# Mutations at a nanobody interface with urease subunit gamma

The target was urease subunit gamma: MELTPREKDKLLLFTAALVAERRLARGLKLNYPESVALISAFIMEGARDGKSVASLMEEGRHVLTREQVMEGVPEMIPDIQVEATFPDGSKLVTVHNPII

The starting nanobody, numbered sequentially, was: EVQLLESGGGLVQPGGSLRLSCAASGRTGGIKIMGWFRQAPGKGREFVATIFWSGVFTYYGDSVKGRFTISRDNSKNTAYLQMNSLRAEDTAVYYCAAARHYTAGYYEEEFYDYWGQGTQVTVSS

Co-folded model of the target and the binder:
């Protein structure tokens, strides 16, 4: 079975999120792609767990701090938009200013 | 706030097994790290195990490595500690701990924001 482009993107995203989490365990600061991947994975997994859109929008702003990312990364990410699968269907989750 | 409630402690024979649970309630969204520490009488708190949000990265104290297994179920906001091959030296109060932030210092009690009240584990003949 071939994966669709969307399915491939989700696998790449999740893999990058695991790399990011491991780097945080090593005390390393995240770059831009790592930061986006980890925050996006948090939103996607939270949706599968049945958290509300409102809860994920708030919680998504507390995944990473400025001290955990490389200089300039917070300003490179004004928002993150994720189409996430909830128990009752797919919904768009937008987290504004995810790294405060 | 986050409240942590441990369960599963008790009296067990040497070589036996116990499974501890730690249920988080309250504002549990965003808990990144859950772990276990223990305190034997007259001693400081000793690091036992920790697990990161993904459930993939786990870390253990040297004295329990190979015998204890930590896991978590994010849908239930619960962490588990499976303790096998228990020894008298494992007798302690076991505390669940949680943090809303990632840290490379997960061995150190100072990096955890929330703590349970503890559950007693006693290993004796």
């Amino acid at each position: 079975m071939e994966l669709t482009p969307r399915e491939k993107d989700k696998l790449l995203l999740f893999t990058a999120a695991l790399v990011a989490e491991r780097r945080l365990a090593r005390g390393l600061k995240l770059n831009y792609p790592e930061s986006v991947a980890l925050i996006s994975a948090f939103i996607m997994e939270g949706a599968r767990d049945g958290k509300s859109v409102a809860s994920l929008m708030e919680e998504g702003r507390h995944v990473l701090t400025r001290e955990q990312v490389m200089e300039g990364v917070p300003e490179m990410i004004p928002d993150i938009q994720v189409e996430a699968t909830f128990p009752d269907g797919s919904k768009l989750v937008t987290v504004h200013n995810p790294i405060i | 706030e986050v409240q942590l409630l441990e369960s599963g402690g008790g009296l067990v024979q040497p070589g036996g097994s116990l499974r501890l649970s730690c249920a988080a309630s309250g504002r549990t969204g965003g808990i990144k790290i859950m772990g276990w520490f223990r305190q034997a009488p007259g001693k400081g708190r000793e690091f036992v195990a920790t697990i990161f949000w993904s459930g993939v990265f786990t870390y253990y104290g040297d004295s329990v490595k190979g015998r204890f297994t930590i896991s978590r179920d994010n849908s239930k906001n619960t962490a588990y500690l499976q303790m096998n091959s228990l020894r008298a030296e494992d007798t302690a109060v076991y505390y669940c701990a949680a943090a809303r932030h990632y840290t490379a210092g997960y061995y150190e009690e100072e990096f955890y924001d929330y703590w349970g009240q503890g559950t007693q584990v006693t290993v004796s003949s």

All binding outcomes here were computed from structures that were themselves predicted, and nothing was measured.

## The CDR2 aromatics and flanking loops

Consider the binder mutation tryptophan 53 to glutamine. Relative to the starting design, predicted affinity was greatly lowered. Trp53 had lain against target Ala41, Phe42 and Glu45, with a backbone hydrogen bond to Glu21. The variant could not be placed reliably, suggesting that this patch needed the broad ring.

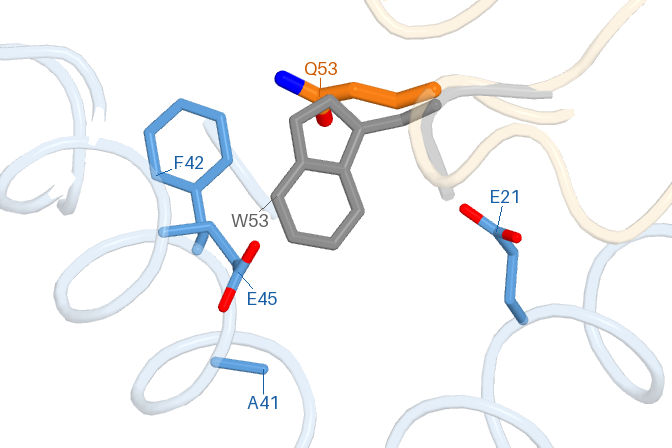
Tryptophan 53 (gray) to glutamine (orange), overlaid on the earlier pose, with target Glu21, Ala41, Phe42 and Glu45 (blue). Each close-up shows one of several predicted models, with close polar atoms joined by dashes; the discussion ignores those that don't recur across predictions.

With phenylalanine 57 to tryptophan in place, modelled engagement of the target was far better. Trp57 kept the contacts with target Leu18, Glu21 and Arg22 and added a hydrogen bond to the Leu18 backbone, presumably through the ring NH that phenylalanine lacks. This variant became the running best.

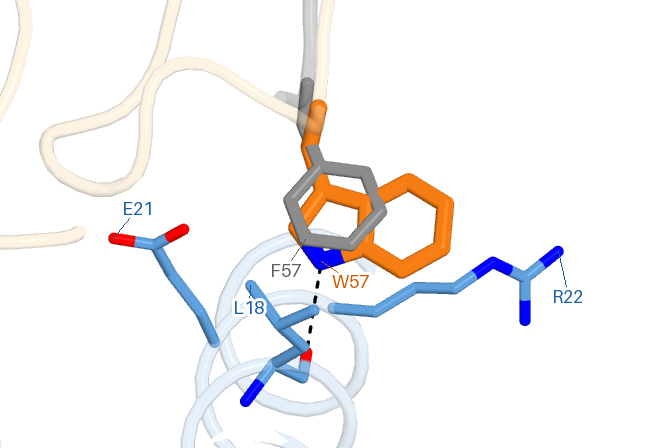
Phenylalanine 57 to tryptophan, with target Leu18, Glu21 and Arg22.

Glycine 30 to lysine and alanine 104 to isoleucine rendered the binder much less sticky in the prediction. Gly30 had only grazed target Phe42, Lys51 and Glu59, and Ala104 the stretch from Leu24 to Gly27. No dependable pose emerged, and either larger side chain might have interfered.

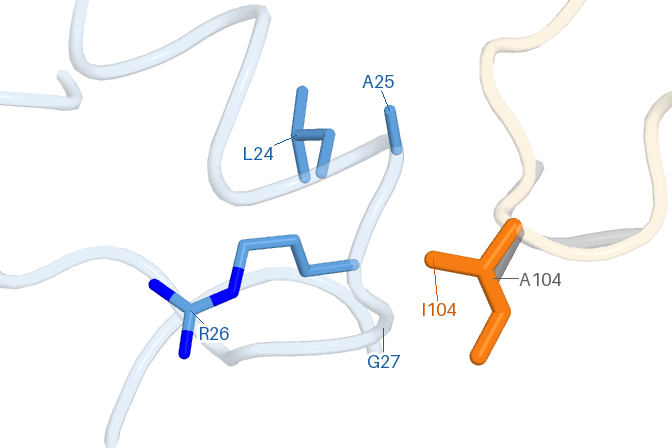
Alanine 104 to isoleucine, overlaid on the earlier pose, with target Leu24 to Gly27.

## CDR3 and the surface around target Glu21

Consider phenylalanine 52 to tyrosine with tyrosine 102 to phenylalanine. Predicted affinity fell far below that of the running best. Tyr52 still met target Glu21 and Ala25, while Phe102 kept the packing on Glu21, Leu24 and Leu38 and the backbone hydrogen bond to Gln68. The lost hydroxyl bond from Tyr102 to target Glu21 was a plausible cause, although the mutations were not separated.

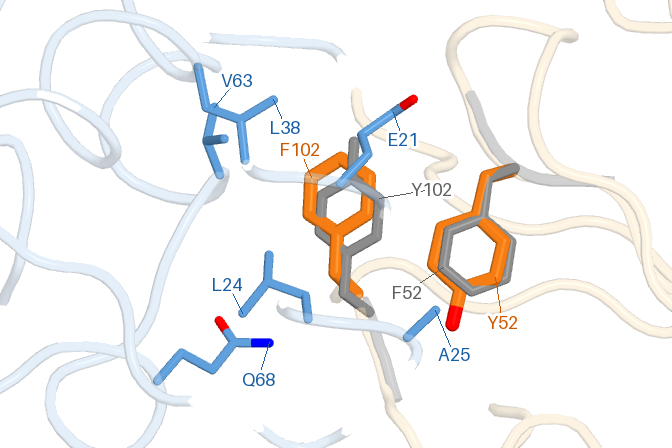
Tyrosine 102 to phenylalanine and phenylalanine 52 to tyrosine, with target Glu21, Leu24, Ala25 and Leu38.

With tyrosine 102 to asparagine alone, predicted engagement was far worse, and the binder's placement became uncertain. Asparagine can donate hydrogen bonds, but was probably too short to reach target Glu21 while covering Leu24 and Leu38.

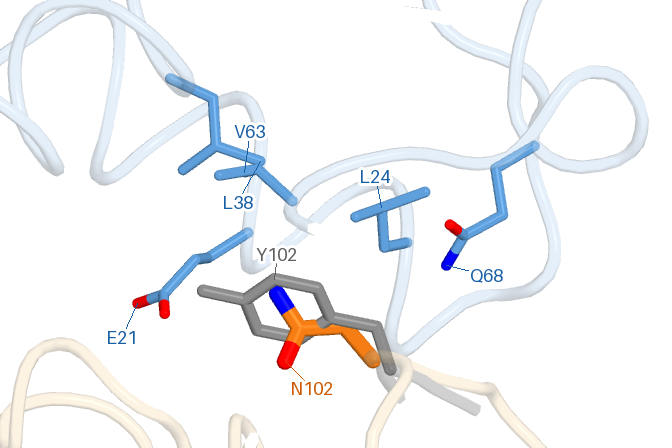
Tyrosine 102 to asparagine, with target Glu21, Leu24, Leu38 and Gln68.

Glycine 30 to lysine with tyrosine 102 to arginine made the modelled binder much less sticky. No reliable complex formed. Arginine might in principle pair with target Glu21, but both mutations added flexible, charged chains, and their effects could not be told apart.

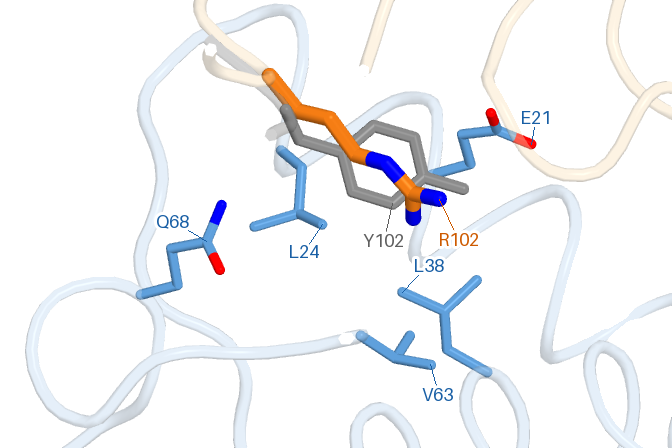
Tyrosine 102 to arginine, with target Glu21, Leu24, Leu38 and Gln68.

Consider threonine 103 to valine, which sharply lowered computed affinity. A methyl replaced a hydroxyl, yet both residues merely brushed target Leu24 and Ala25, so the contacts did not explain the loss.

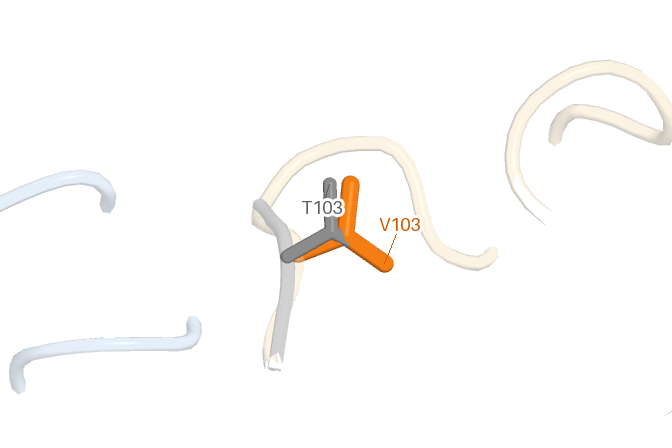
Threonine 103 to valine, with no target residue near enough to draw.

## CDR1, CDR2 and the target helices

With glycine 30 to isoleucine and tyrosine 59 to isoleucine in place, predicted engagement was worse. Neither isoleucine held a lasting contact, so Gly30's light touches and Tyr59's packing against target Ala25 both disappeared. Either loss could have mattered.

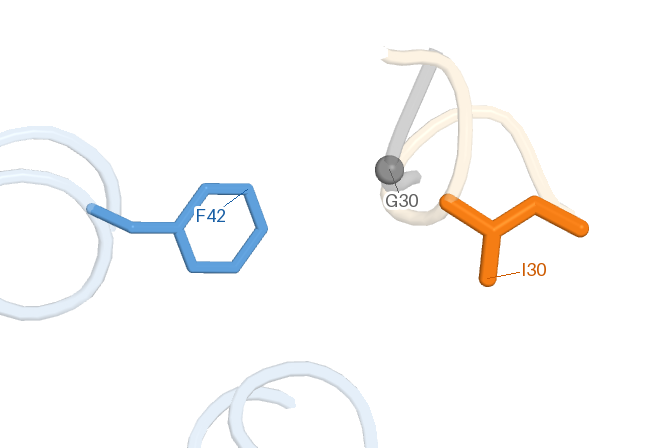
Glycine 30 to isoleucine, with target Phe42.

Tryptophan 57 to glutamine left the binder about as sticky as the running best in the prediction. Gln57 stopped packing against target Leu18 but kept the hydrogen bond to its backbone and the contacts with Glu21 and Arg22. That bond, more than ring size, probably explained tryptophan's advantage over phenylalanine. Trp57 was retained.

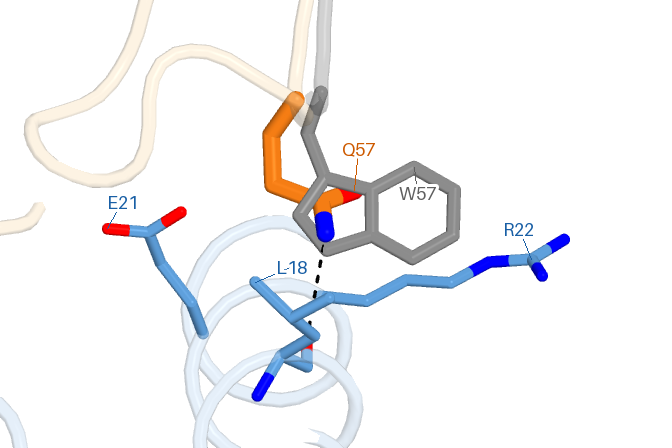
Tryptophan 57 to glutamine, with target Leu18, Glu21 and Arg22.

Consider lysine 32 to leucine with alanine 104 to serine. Predicted affinity was raised, and both were carried forward. Leu32 gave up lysine's hydrogen bond to the target His62 backbone but still rested on Phe42 and Val63, a nonpolar patch that may suit an uncharged side chain. Ser104, like alanine, only skimmed target Leu24 to Gly27, though it may have contributed.

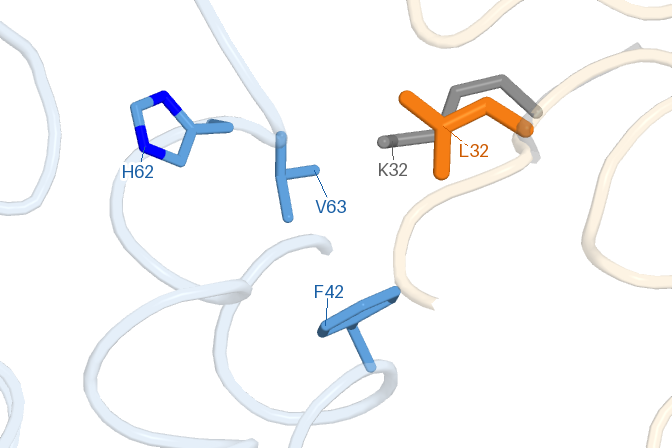
Lysine 32 to leucine, with target Phe42, His62 and Val63.

With tyrosine 102 to arginine as the only mutation, modelled engagement was far worse. Arg102 lost tyrosine's hydrogen bonds and packing and scarcely reached target Gln68. CDR1 contacts also shifted, with Ile31 meeting target Leu38 and replacing Leu32 on Phe42 and Val63. A positive charge was apparently no substitute for the phenol ring.

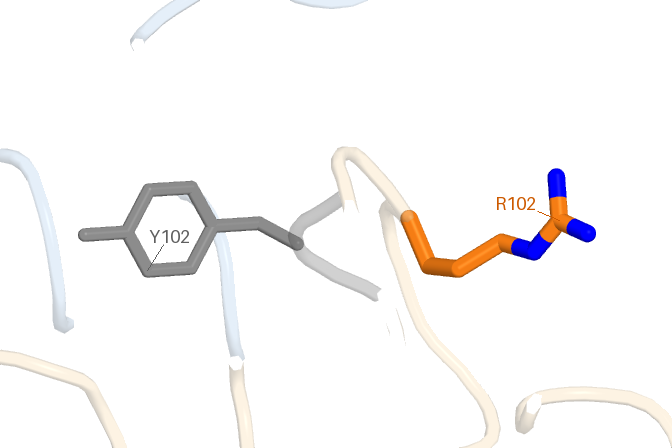
Tyrosine 102 to arginine, with the earlier binder overlaid on the new pose.

Serine 54 to arginine and tyrosine 106 to lysine greatly reduced predicted stickiness, leaving no trustworthy pose. Ser54 had bonded to target Glu21 through both backbone and side chain, whereas Tyr106 had only grazed Ala25. Crowding at position 54 seemed the likelier cause, but was not isolated.

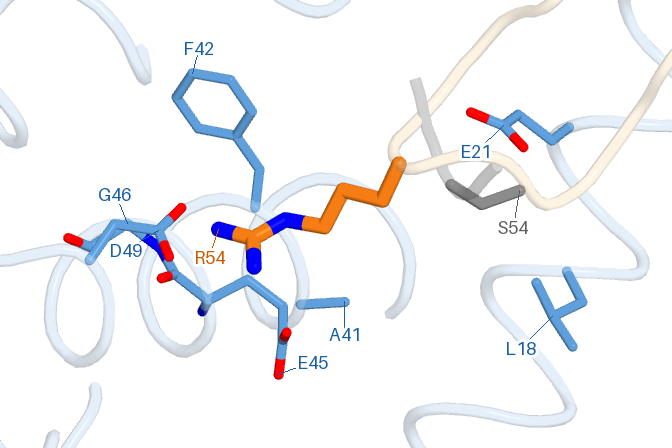
Serine 54 to arginine, overlaid on the earlier pose, with target Leu18, Glu21, Phe42 and Glu45.

## CDR1 and target residues 58 to 63

Consider glycine 30 to phenylalanine with alanine 99 to glycine. Computed affinity was raised, making this the running best. Phe30 lay against target Glu58, Glu59 and His62, and binder Arg27 gained a salt bridge to Glu58. The added CDR1 surface may have helped. Position 99 had no stable target contact before or after, but glycine could have acted through loop shape.

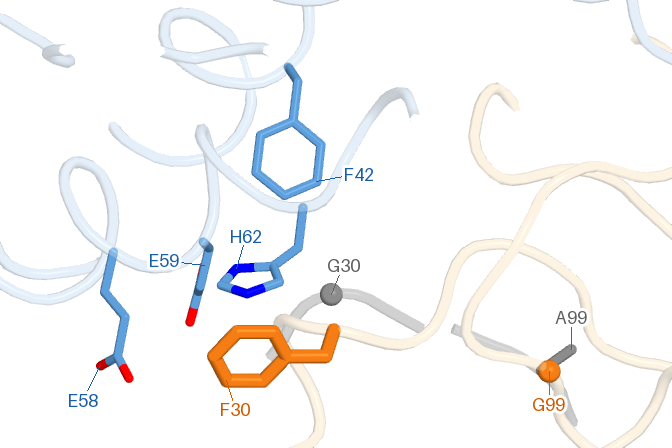
Glycine 30 to phenylalanine and alanine 99 to glycine, with target Phe42, Glu58, Glu59 and His62.

With leucine 32 to tyrosine in place, the target was predicted to be engaged less well. Tyr32 kept target Phe42 and Val63, adding contact with His62 and a hydrogen bond to the Val63 backbone. These gains left the decline unexplained.

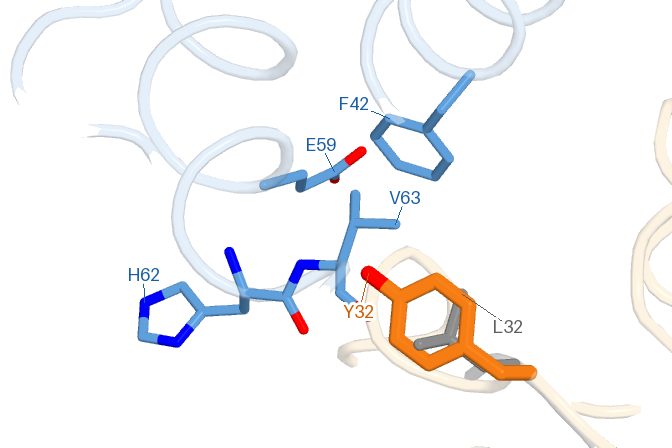
Leucine 32 to tyrosine, with target Phe42, His62 and Val63.

## The target's acidic patches

Glycine 29 to isoleucine with tyrosine 102 to aspartate rendered the modelled binder far less sticky. Asp102 kept the backbone bond to target Gln68 but lost the ring's packing and brought a negative charge near Glu21, probably repelling it. Binder Phe30 also left target Glu58 and Glu59. New contacts from binder Ile29 to target Glu59, His101 to Thr65, and Ser104 to Leu24 and Ala25 did not compensate.

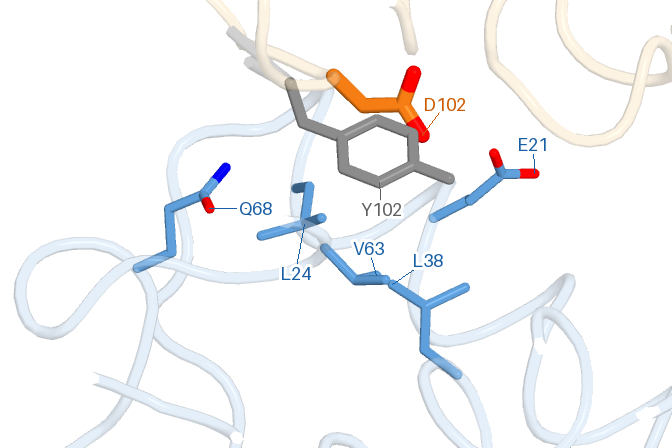
Tyrosine 102 to aspartate, with target Glu21, Leu24, Leu38 and Gln68.

Consider arginine 27 to phenylalanine with tyrosine 102 to arginine. Predicted affinity dropped steeply. The salt bridge to target Glu58 vanished, and Arg102 again only brushed Gln68. Binder Phe30 moved from target Glu58, Glu59 and His62 to Phe42 and Val63, while Trp53 picked up Leu38. Since Arg102 alone had been very damaging, the salt bridge's worth remained unclear.

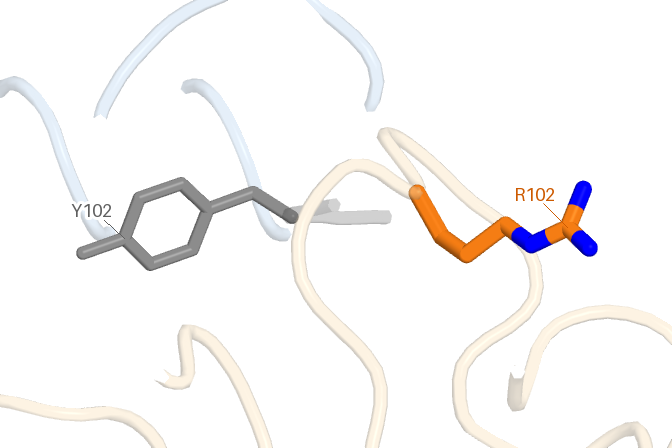
Tyrosine 102 to arginine, with the earlier binder superimposed on the new pose.

With phenylalanine 52 to arginine and tyrosine 102 to asparagine, computed engagement was far worse, and no pose was convincing. Both rings had lain against target Glu21. Asn102 had already been disruptive alone, so little could be inferred about Arg52.

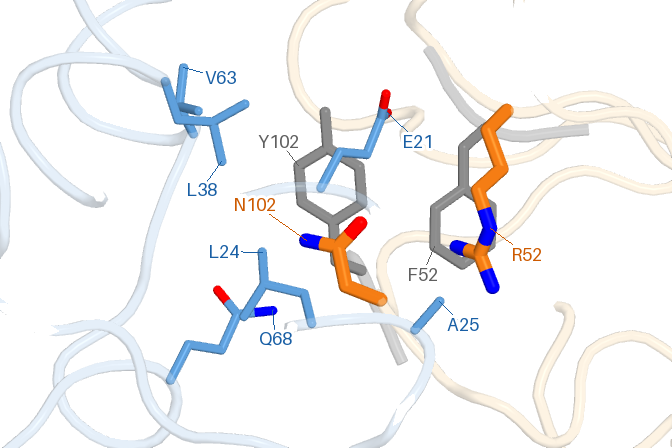
Tyrosine 102 to asparagine and phenylalanine 52 to arginine, with target Glu21, Leu24, Ala25 and Leu38.

Tryptophan 57 to glutamate and serine 104 to leucine made the binder less sticky in the prediction. Glu57 still met target Glu21 and Arg22 but lost both packing and hydrogen bonding with Leu18, consistent with its carboxylate lacking the donor that tryptophan and glutamine share. Leu104 settled against target Ala25 and Gly27, and Trp53 gained target Leu38. Either mutation could have caused the decline.

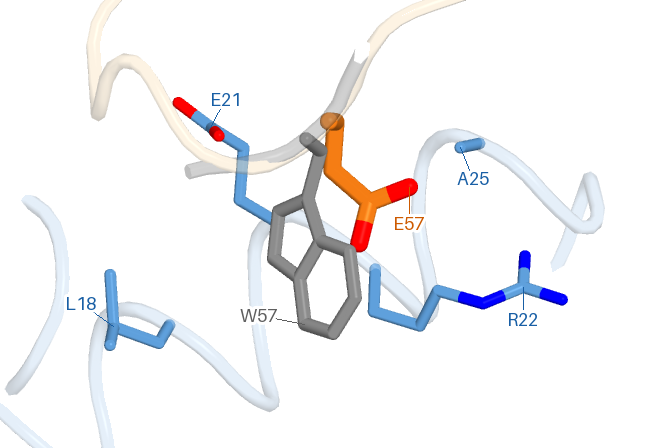
Tryptophan 57 to glutamate, with target Leu18, Glu21, Arg22 and Ala25.

## The whole interface

The best design carried phenylalanine 57 to tryptophan, lysine 32 to leucine, alanine 104 to serine, glycine 30 to phenylalanine and alanine 99 to glycine. Its interface was modelled with confidence, and its predicted binding was far better than at the start.

Its sequence was: EVQLLESGGGLVQPGGSLRLSCAASGRTGFILIMGWFRQAPGKGREFVATIFWSGVWTYYGDSVKGRFTISRDNSKNTAYLQMNSLRAEDTAVYYCAAGRHYTSGYYEEEFYDYWGQGTQVTVSS

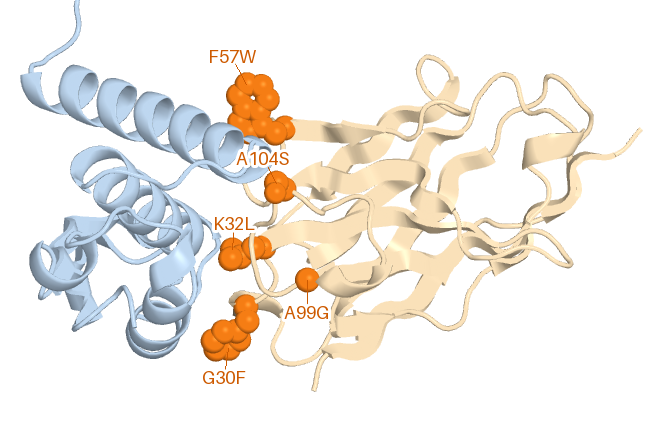
The final complex, with the target pale blue, the binder pale orange and the mutated side chains as orange spheres.

Overall, the predictions favored a binder that surrounded target Glu21 with neutral hydrogen-bond donors and aromatic rings, supplied by Phe52, Trp53, Ser54 and Tyr102. Tyr102 also covered target Leu24 and Leu38, and Trp53 covered Ala41, Phe42 and Glu45. Position 57 appeared to need a donor for the target Leu18 backbone, with tryptophan or glutamine serving. In CDR1, the preferred arrangement put leucine 32 on target Phe42 and Val63, and phenylalanine 30 and arginine 27 by Glu58, although those gains came from paired mutations.

The predictions argued against replacing Tyr102, and against glutamine at 53, valine at 103 or tyrosine at 32. Less certainly, they disfavored bulk at 54 and acidic side chains near target Glu21. Extra contacts elsewhere never made up for losing Tyr102.